# Designing a minibinder against a CARD domain-containing protein

The target was a CARD domain-containing protein from Thermotalea metallivorans.

Target sequence: MCKEGSEILRDVQEDLTDLVKQFIKFADVLLHEGRITREQYENLTRTKIEFLNRSNDKTAQEKLLEIMTK

Starting binder: QKFELFEEAEEAFERLENSEEEQIERLKEMIQTLFEELIMMMRELMPGPPDDPEEQELIREFMLEFLERLIRIVRELLEEEEEEEEEEEEQ

Predicted complex (target, then binder):
């Protein structure tokens, strides 16, 4: 079964998105346990949150599917 | 309420249509960032004997599993680049 390049890229983006979410959850735990400061937490998570937001902004196809399934 | 919104919209649409290479670049940048930050966290959180050995073991297990998943993502991305090269050679 051959995979198309766009399916591989979509799988990579989904896997990386999940990994970024896990990174943020890990940073939450470290902050709660006092292992990192709030400043360190914000520095570690800012780019990851921006990455997640850009992924949502770039998923216009999901918004289009929502409109079409009325 | 700017009149220049039409020019900005046209530029955004053109970038959206050509965004696959930019998506790959964004993925590579985040992967590198995660790898560098994971290494830095291991150096800052793992030096010397831990205050709480159970917590230290959990942190180590998370970091190793995270690294394994990150490496798997890298291999998937390299596989996609190999398939693009094969398609160009066949055409």
């Amino acid at each position: 079964m051959c995979k198309e390049g766009s399916e591989i890229l979509r799988d990579v983006q989904e896997d990386l998105t999940d990994l970024v979410k896990q990174f943020i959850k890990f940073a939450d735990v470290l902050l709660h346990e006092g292992r990192i400061t709030r400043e360190q937490y914000e520095n570690l998570t800012r780019t990851k949150i921006e990455f997640l937001n850009r992924s949502n902004d770039k998923t216009a196809q999901e918004k289009l599917l929502e409109i079409m399934t009325k | 309420q700017k009149f220049e919104l039409f020019e900005e919209a046209e530029e955004a649409f053109e970038r959206l249509e050509n965004s696959e290479e930019e998506q790959i670049e964004r993925l590579k940048e985040m992967i590198q960032t995660l790898f560098e930050e994971l290494i830095m966290m291991m150096r800052e959180l793992m030096p010397g004997p831990p205050d709480d050995p159970e917590e230290q073991e959990l942190i180590r297990e998370f970091m190793l599993e995270f690294l394994e998943r990150l490496i798997r993502i890298v291999r998937e991305l390299l596989e996609e680049e190999e398939e693009e090269e094969e398609e160009e050679e066949e055409q």

All structures and binding changes described here were predicted by computer, and none was observed experimentally.

## 1. Binder positions 66 and 76

The first variant swapped Phe66 to Met and Glu76 to Phe. Phe66 had rested on target Leu19 and Phe23, while Glu76 had sat near the like-charged target Asp15. The swaps were predicted to leave the binder about as able to bind, so the starting design remained the parent sequence. Met66 additionally reached target Gln22 and Phe26, and Phe76 met target Val12, but the broader contact brought no clear benefit.

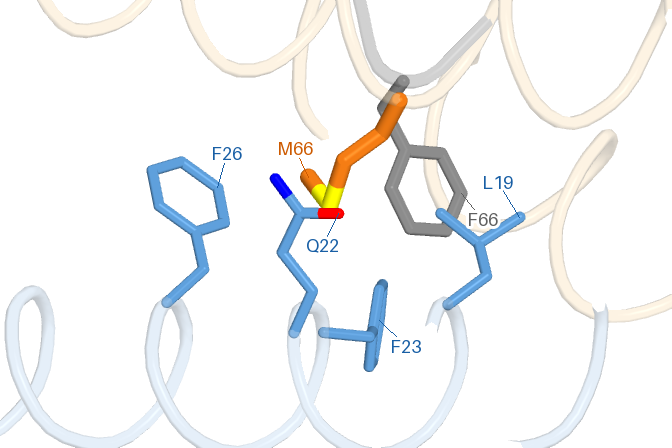
Phe66 to Met beside target Leu19, Gln22, Phe23 and Phe26, with the old side chain gray, the new one orange and the target blue. Only one of the repeated predictions is pictured each time, with dashes for its possible hydrogen bonds; the description keeps to bonds found in a majority of the models.

## 2. Binder positions 34 and 37

Leu34 to Tyr accompanied Glu37 to Ile. Leu34 had touched target Phe23, and Glu37 had lain against target Leu44 and formed a salt bridge with target Lys48. The variant was predicted to be strongly affinity-lowering and was dropped. No reliable complex emerged. A buried tyrosine hydroxyl or a bulky nonpolar group beside the lysine might have been responsible.

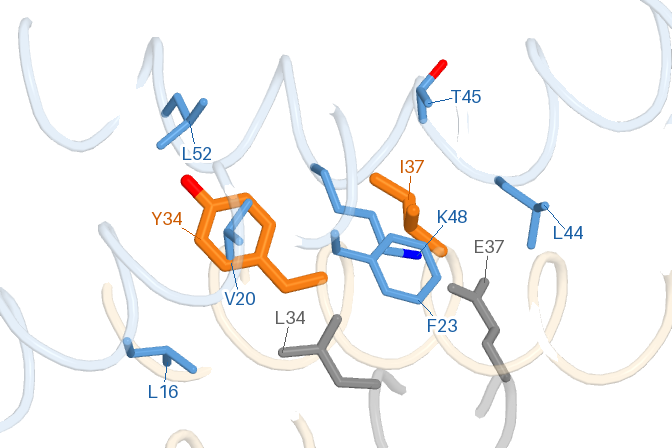
Leu34 to Tyr and Glu37 to Ile, overlaid on the parent's pose near target Phe23, Leu44 and Lys48.

## 3. Binder positions 41, 55, 62 and 80

The swaps were Met41 to His, Glu55 to Ala, Phe62 to Leu and Glu80 to Leu. On the target, Met41 had contacted Phe23, Phe26 and Leu44, Glu55 had paired with Arg35, Phe62 had touched Phe26, and Glu80 had met Gly5 and Ile8. Relative to the parent sequence, the modelled interaction was far weaker, and the swaps were discarded. The binder's placement was uncertain. Polar histidine in a hydrophobic patch was one plausible cause.

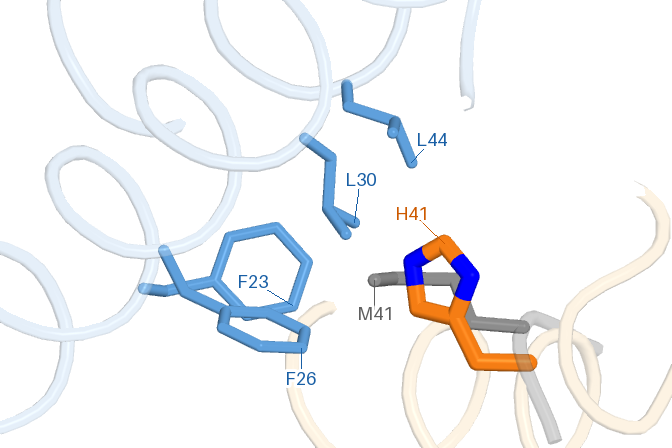
Met41 to His, overlaid on the parent's pose among target Phe23, Phe26, Leu30 and Leu44.

## 4. Binder positions 26, 27, 37 and 66

This variant combined Arg26 to Trp, Leu27 to Trp, Glu37 to Ser and Phe66 to Ile. Arg26 had faced the like-charged target Arg54, and Leu27 had touched target Gln13, Leu16 and Phe51. Glu37 had paired with target Lys48, and Phe66 had covered target Leu19 and Phe23. The binder was expected to bind about as well, so the parent sequence stayed. Trp26 lay on target Phe51 and Arg54, while Trp27 and Ser37 hydrogen-bonded to target Gln13 and Lys48, respectively. Both tryptophans apparently fitted, though gains and losses may have cancelled.

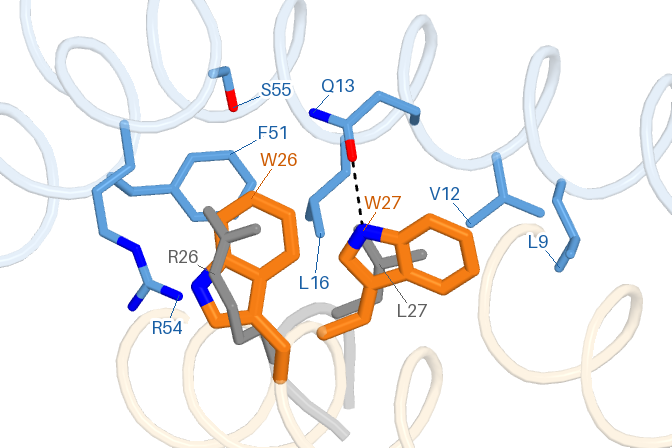
Arg26 to Trp and Leu27 to Trp near target Gln13, Leu16, Phe51 and Arg54.

## 5. Binder positions 27, 34, 45 and 69

Leu27 to Ile came with Leu34 to Ala, Leu45 to Phe and Arg69 to His. On the target, Leu27 had touched Gln13, Leu16 and Phe51, Leu34 had met Phe23, Leu45 had met Leu30, and Arg69 had hydrogen-bonded to Gln22. The variant was computed to be severely affinity-lowering and was set aside. It yielded no trustworthy structure, perhaps because several close fits were disturbed at once.

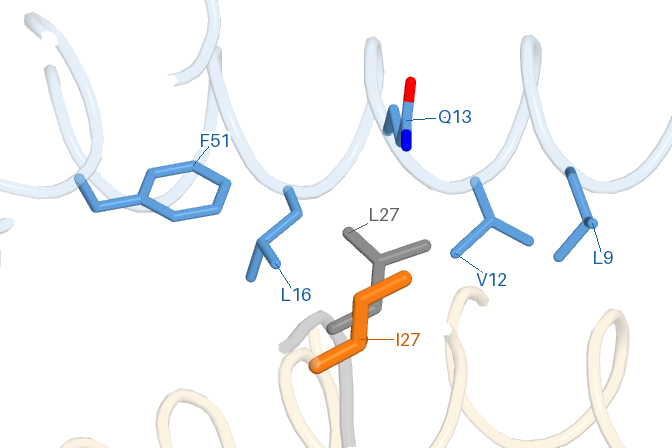
Leu27 to Ile near target Gln13, Leu16 and Phe51.

## 6. Binder positions 80 and 83

Glu80 to Ala and Glu83 to Val altered the second helix. Glu80 had contacted target Gly5 and Ile8, while Glu83 had grazed target Glu4 and Ile8. The predicted interaction was stronger, and this variant became the parent sequence. Ala80 retained target Ile8, and Val83 brushed it and target Gly5. Removing two charges beside a nonpolar patch and an acidic residue probably helped.

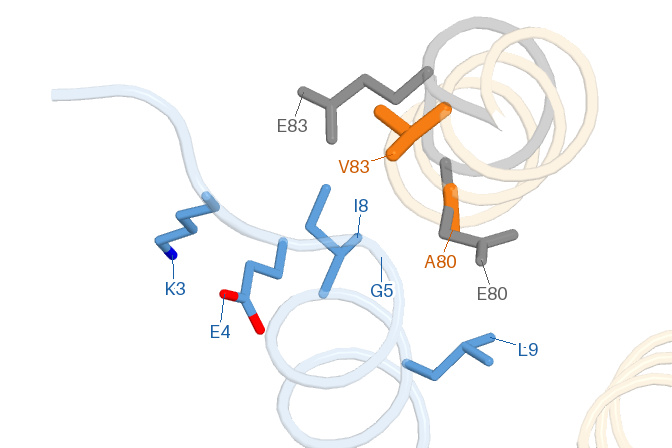
Glu80 to Ala and Glu83 to Val near target Glu4, Gly5 and Ile8.

## 7. Binder positions 37 and 73

Glu37 to Phe replaced the partner of target Lys48, and Ile73 to Arg replaced a side chain resting on target Asp15, Leu16 and Leu19. The binder was predicted to be much less able to bind, and neither swap was kept. No dependable arrangement was found. Phenylalanine may have crowded its site, or arginine may have buried a charge against the leucines.

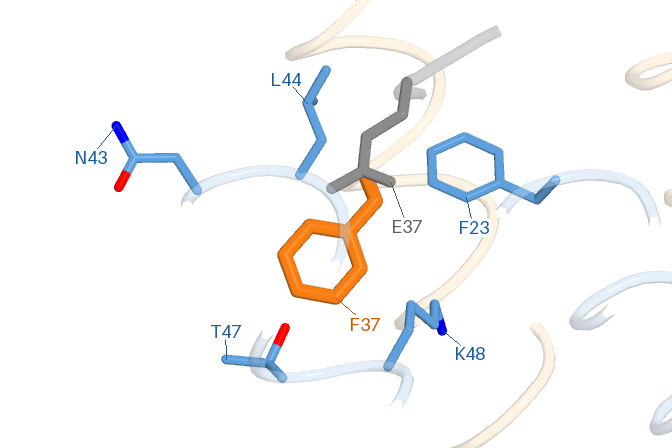
Glu37 to Phe near target Phe23, Leu44 and Lys48.

## 8. Binder positions 55 and 76

Glu55 to Arg and Glu76 to Lys reversed two charges. Glu55 had paired with target Arg35 near target Glu33, and Glu76 had faced target Asp15. The variant was modelled as roughly affinity-preserving and was not adopted. Arg55 paired with target Glu33 but now neighboured the positive target Arg35, seemingly an even trade. Lys76 formed a salt bridge with target Asp15.

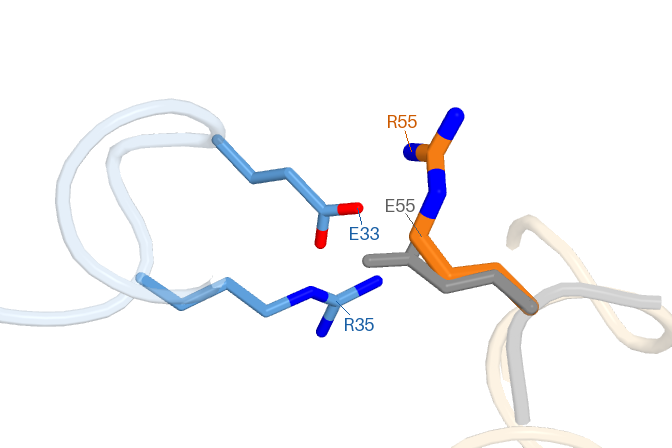
Glu55 to Arg beside target Glu33 and Arg35.

## 9. Binder positions 31 and 77

Ile31 to Phe was paired with Leu77 to Val. Ile31 had rested on target Leu16, and Leu77 had skimmed target Leu9 and Val12. The computed interaction was far weaker than the parent's, and both swaps were rejected. The complex could not be placed reliably. The ring may have been too large, or valine may have supported the helix poorly.

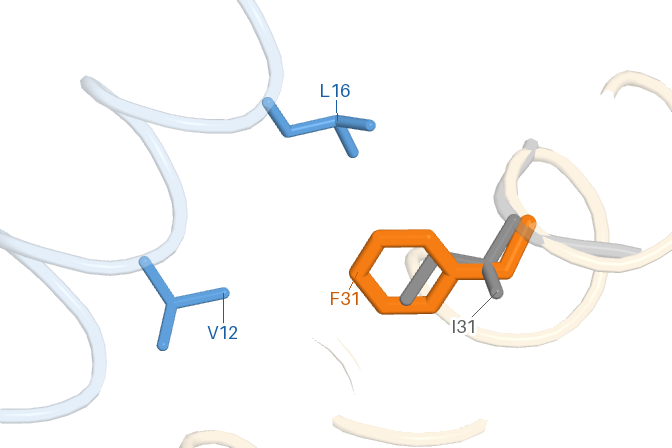
Ile31 to Phe near target Val12 and Leu16.

## 10. Binder positions 44 and 76

Glu44 to Leu accompanied Glu76 to Lys. Glu44 had only brushed target Gln40, and Glu76 had sat near target Asp15. The binder was expected to be about equally able to bind, leaving the parent sequence unchanged. Leu44 made only light contact, and Lys76 again paired with target Asp15. Water may have screened this charge pair enough to make it unimportant.

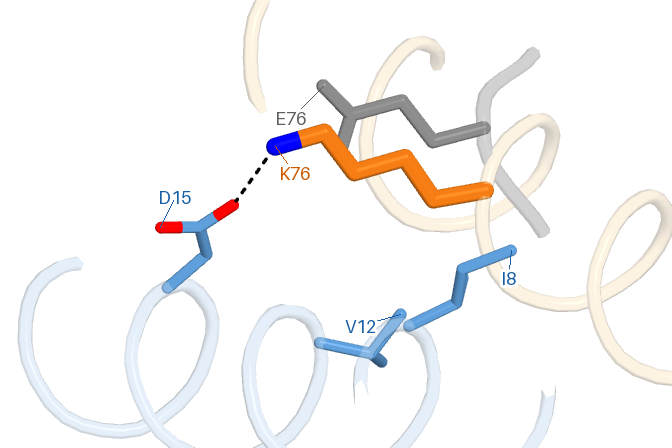
Glu76 to Lys near target Ile8, Val12 and Asp15.

## 11. Binder positions 37 and 77

The swaps were Glu37 to Met and Leu77 to Ile. Glu37 had contacted target Leu44 and Lys48, and Leu77 had grazed target Leu9 and Val12. The variant was predicted to be sharply affinity-lowering and was abandoned. Met37 touched target Phe23, Thr47 and Lys48 without a salt bridge, and Ile77 sat more firmly on its neighbours. However, the binder shifted, and its Leu27 lost target Leu16 and Phe51. Local gains apparently cost better packing elsewhere.

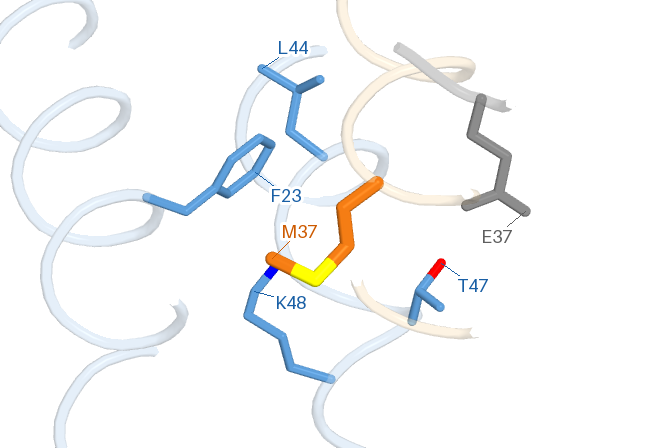
Glu37 to Met near target Phe23, Thr47 and Lys48, with the parent overlaid on the variant's pose.

## 12. Binder positions 11, 27, 45 and 77

This variant carried Glu11 to Asp, Leu27 to Ile, Leu45 to Val and Leu77 to His. Glu11 had no lasting target contact. On the target, Leu27 had touched Gln13, Leu16 and Phe51, Leu45 had met Leu30, and Leu77 had skimmed Leu9 and Val12. The modelled interaction was weaker, so the parent sequence was retained. Ile27 lost target Gln13 and Phe51, Val45 traded target Leu30 for Arg35, and His77 met target Ile8 and Val12. Poorer hydrophobic packing was a likely contributor.

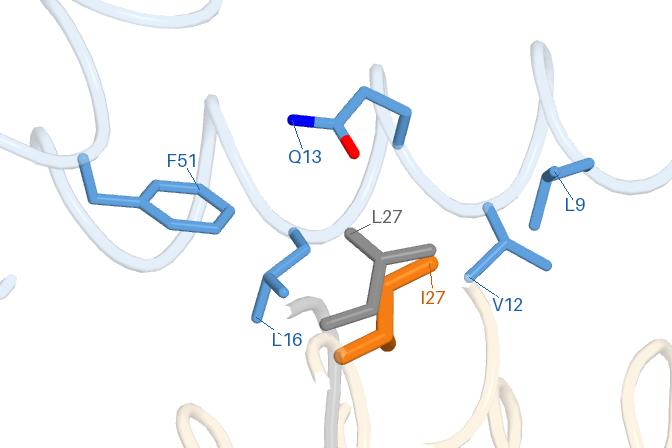
Leu27 to Ile among target Leu9, Val12, Leu16 and Phe51.

## 13. Binder positions 34 and 37

Leu34 to Phe came with Glu37 to Ala. Leu34 had touched target Phe23, and Glu37 had paired with target Lys48. The binder was predicted to bind about as well, and the swaps were not carried forward. Phe34 spread across target Leu19, Val20 and Phe23, while Ala37 touched target Phe23. The salt bridge was therefore dispensable here, which suggested that its loss alone did not explain the earlier declines.

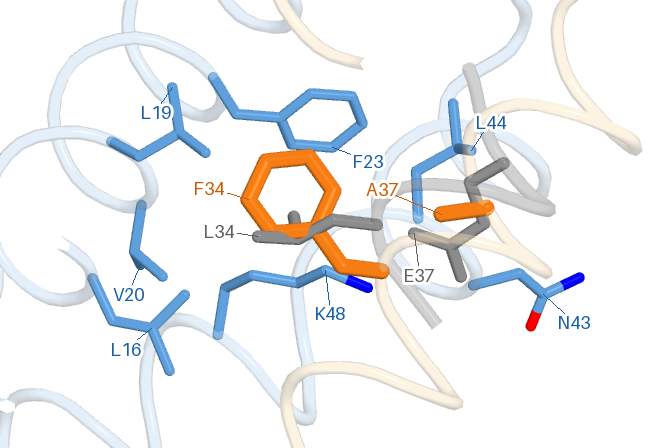
Leu34 to Phe and Glu37 to Ala near target Leu19, Val20, Phe23 and Lys48.

## 14. Binder positions 26, 36, 37 and 41

The swaps were Arg26 to Tyr, Glu36 to Arg, Glu37 to Asp and Met41 to Leu. Arg26 and Glu36 had no persistent target contacts in this parent. Glu37 had paired with target Lys48, and Met41 had touched target Phe23, Phe26 and Leu44. The variant was computed to be affinity-enhancing and became the parent sequence.

Tyr26 lay against target Phe51 and Arg54 and hydrogen-bonded to the backbone of that phenylalanine. Asp37 kept the salt bridge and added target Phe23, Leu41 added target Leu30, and Arg36 stayed clear of the target. Better packing with the charge pair intact probably helped, though no swap was tested alone.

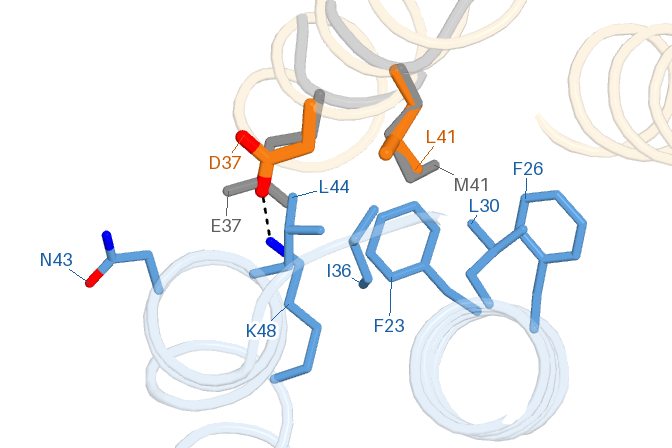
Met41 to Leu and Glu37 to Asp near target Phe23, Phe26, Leu30, Leu44 and Lys48.

## 15. Binder positions 59 and 84

Ile59 to Leu accompanied Glu84 to Ile. Ile59 had rested on target Phe26, while Glu84 had no stable contact. The predicted interaction was stronger, making this the parent sequence. Leu59 kept target Phe26, and Ile84 reached target Gly5. Binder Val83 settled onto target Ile8, and binder Glu87 hydrogen-bonded to the backbone of target Gly5. The second helix's end seemed better anchored.

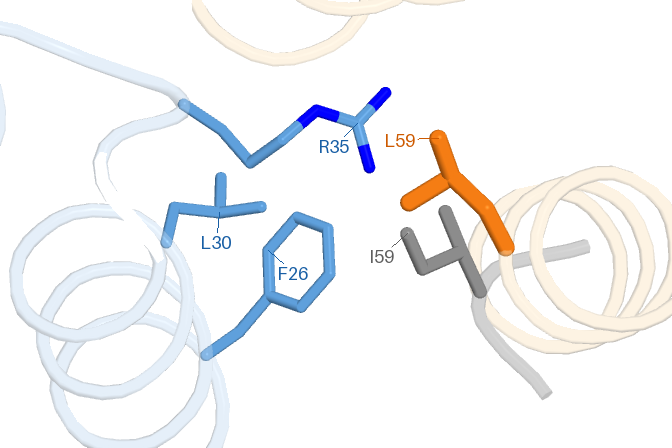
Ile59 to Leu near target Phe26, Leu30 and Arg35.

## 16. Binder positions 16, 73, 79 and 84

This variant combined Leu16 to Trp, Ile73 to Met, Glu79 to Gln and Ile84 to Thr. Binder Leu16 had no regular target contact. On the target, Ile73 had touched Asp15, Leu16 and Leu19, Glu79 had met Ile8, and Ile84 had met Gly5. The binder was predicted to be far less able to bind, and the swaps were discarded. Met73 added target Val12, but Thr84 lost its contact, as did binder Val83 and Glu87. A loosened helix end may have contributed.

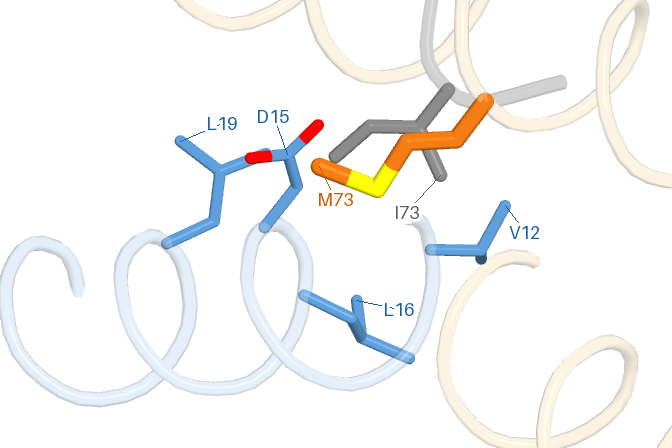
Ile73 to Met among target Val12, Asp15, Leu16 and Leu19.

## What the predictions favor

Variant 15 was the best design, with a confidently modelled interface and far stronger predicted binding than the start. It combined the swaps of variants 6, 14 and 15.

Final binder: QKFELFEEAEEAFERLENSEEEQIEYLKEMIQTLFRDLIMLMRELMPGPPDDPEEQELLREFMLEFLERLIRIVRELLEAEEVIEEEEEEQ

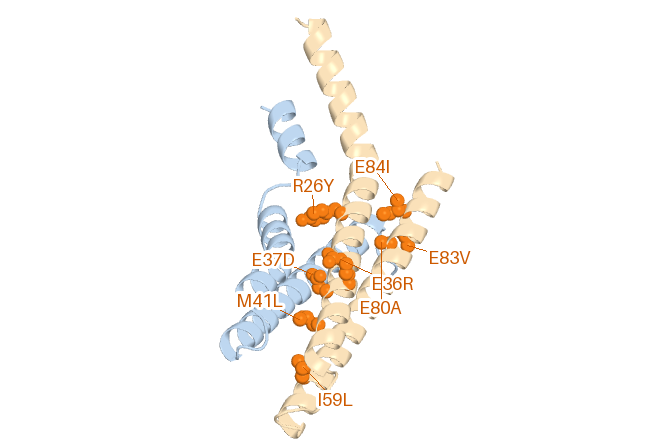
The final complex, with the target pale blue, the binder pale orange and side chains differing from the start as orange spheres.

The predictions favored a largely hydrophobic face on two helices. Binder Leu27, Met30 and Ile31 covered target Leu16, with Tyr26 beside target Phe51. Binder Leu34, Leu41, Leu59, Phe62, Met63 and Phe66 covered target Phe23 and Phe26, and Ile73 lay on target Leu16 and Leu19. Near target Gly5 and Ile8, nonpolar Ala80, Val83 and Ile84 were preferred to glutamates.

Beside target Lys48, binder position 37 suited an acidic or small side chain, whereas every variant with a bulky hydrophobic one fared much worse. Charge reversals at binder positions 55 and 76 offered no clear gain. Although grouped swaps left individual blame uncertain, the predictions argued against polar groups at binder positions 34, 41 and 73, isoleucine at 27, phenylalanine at 31, and replacing Leu77.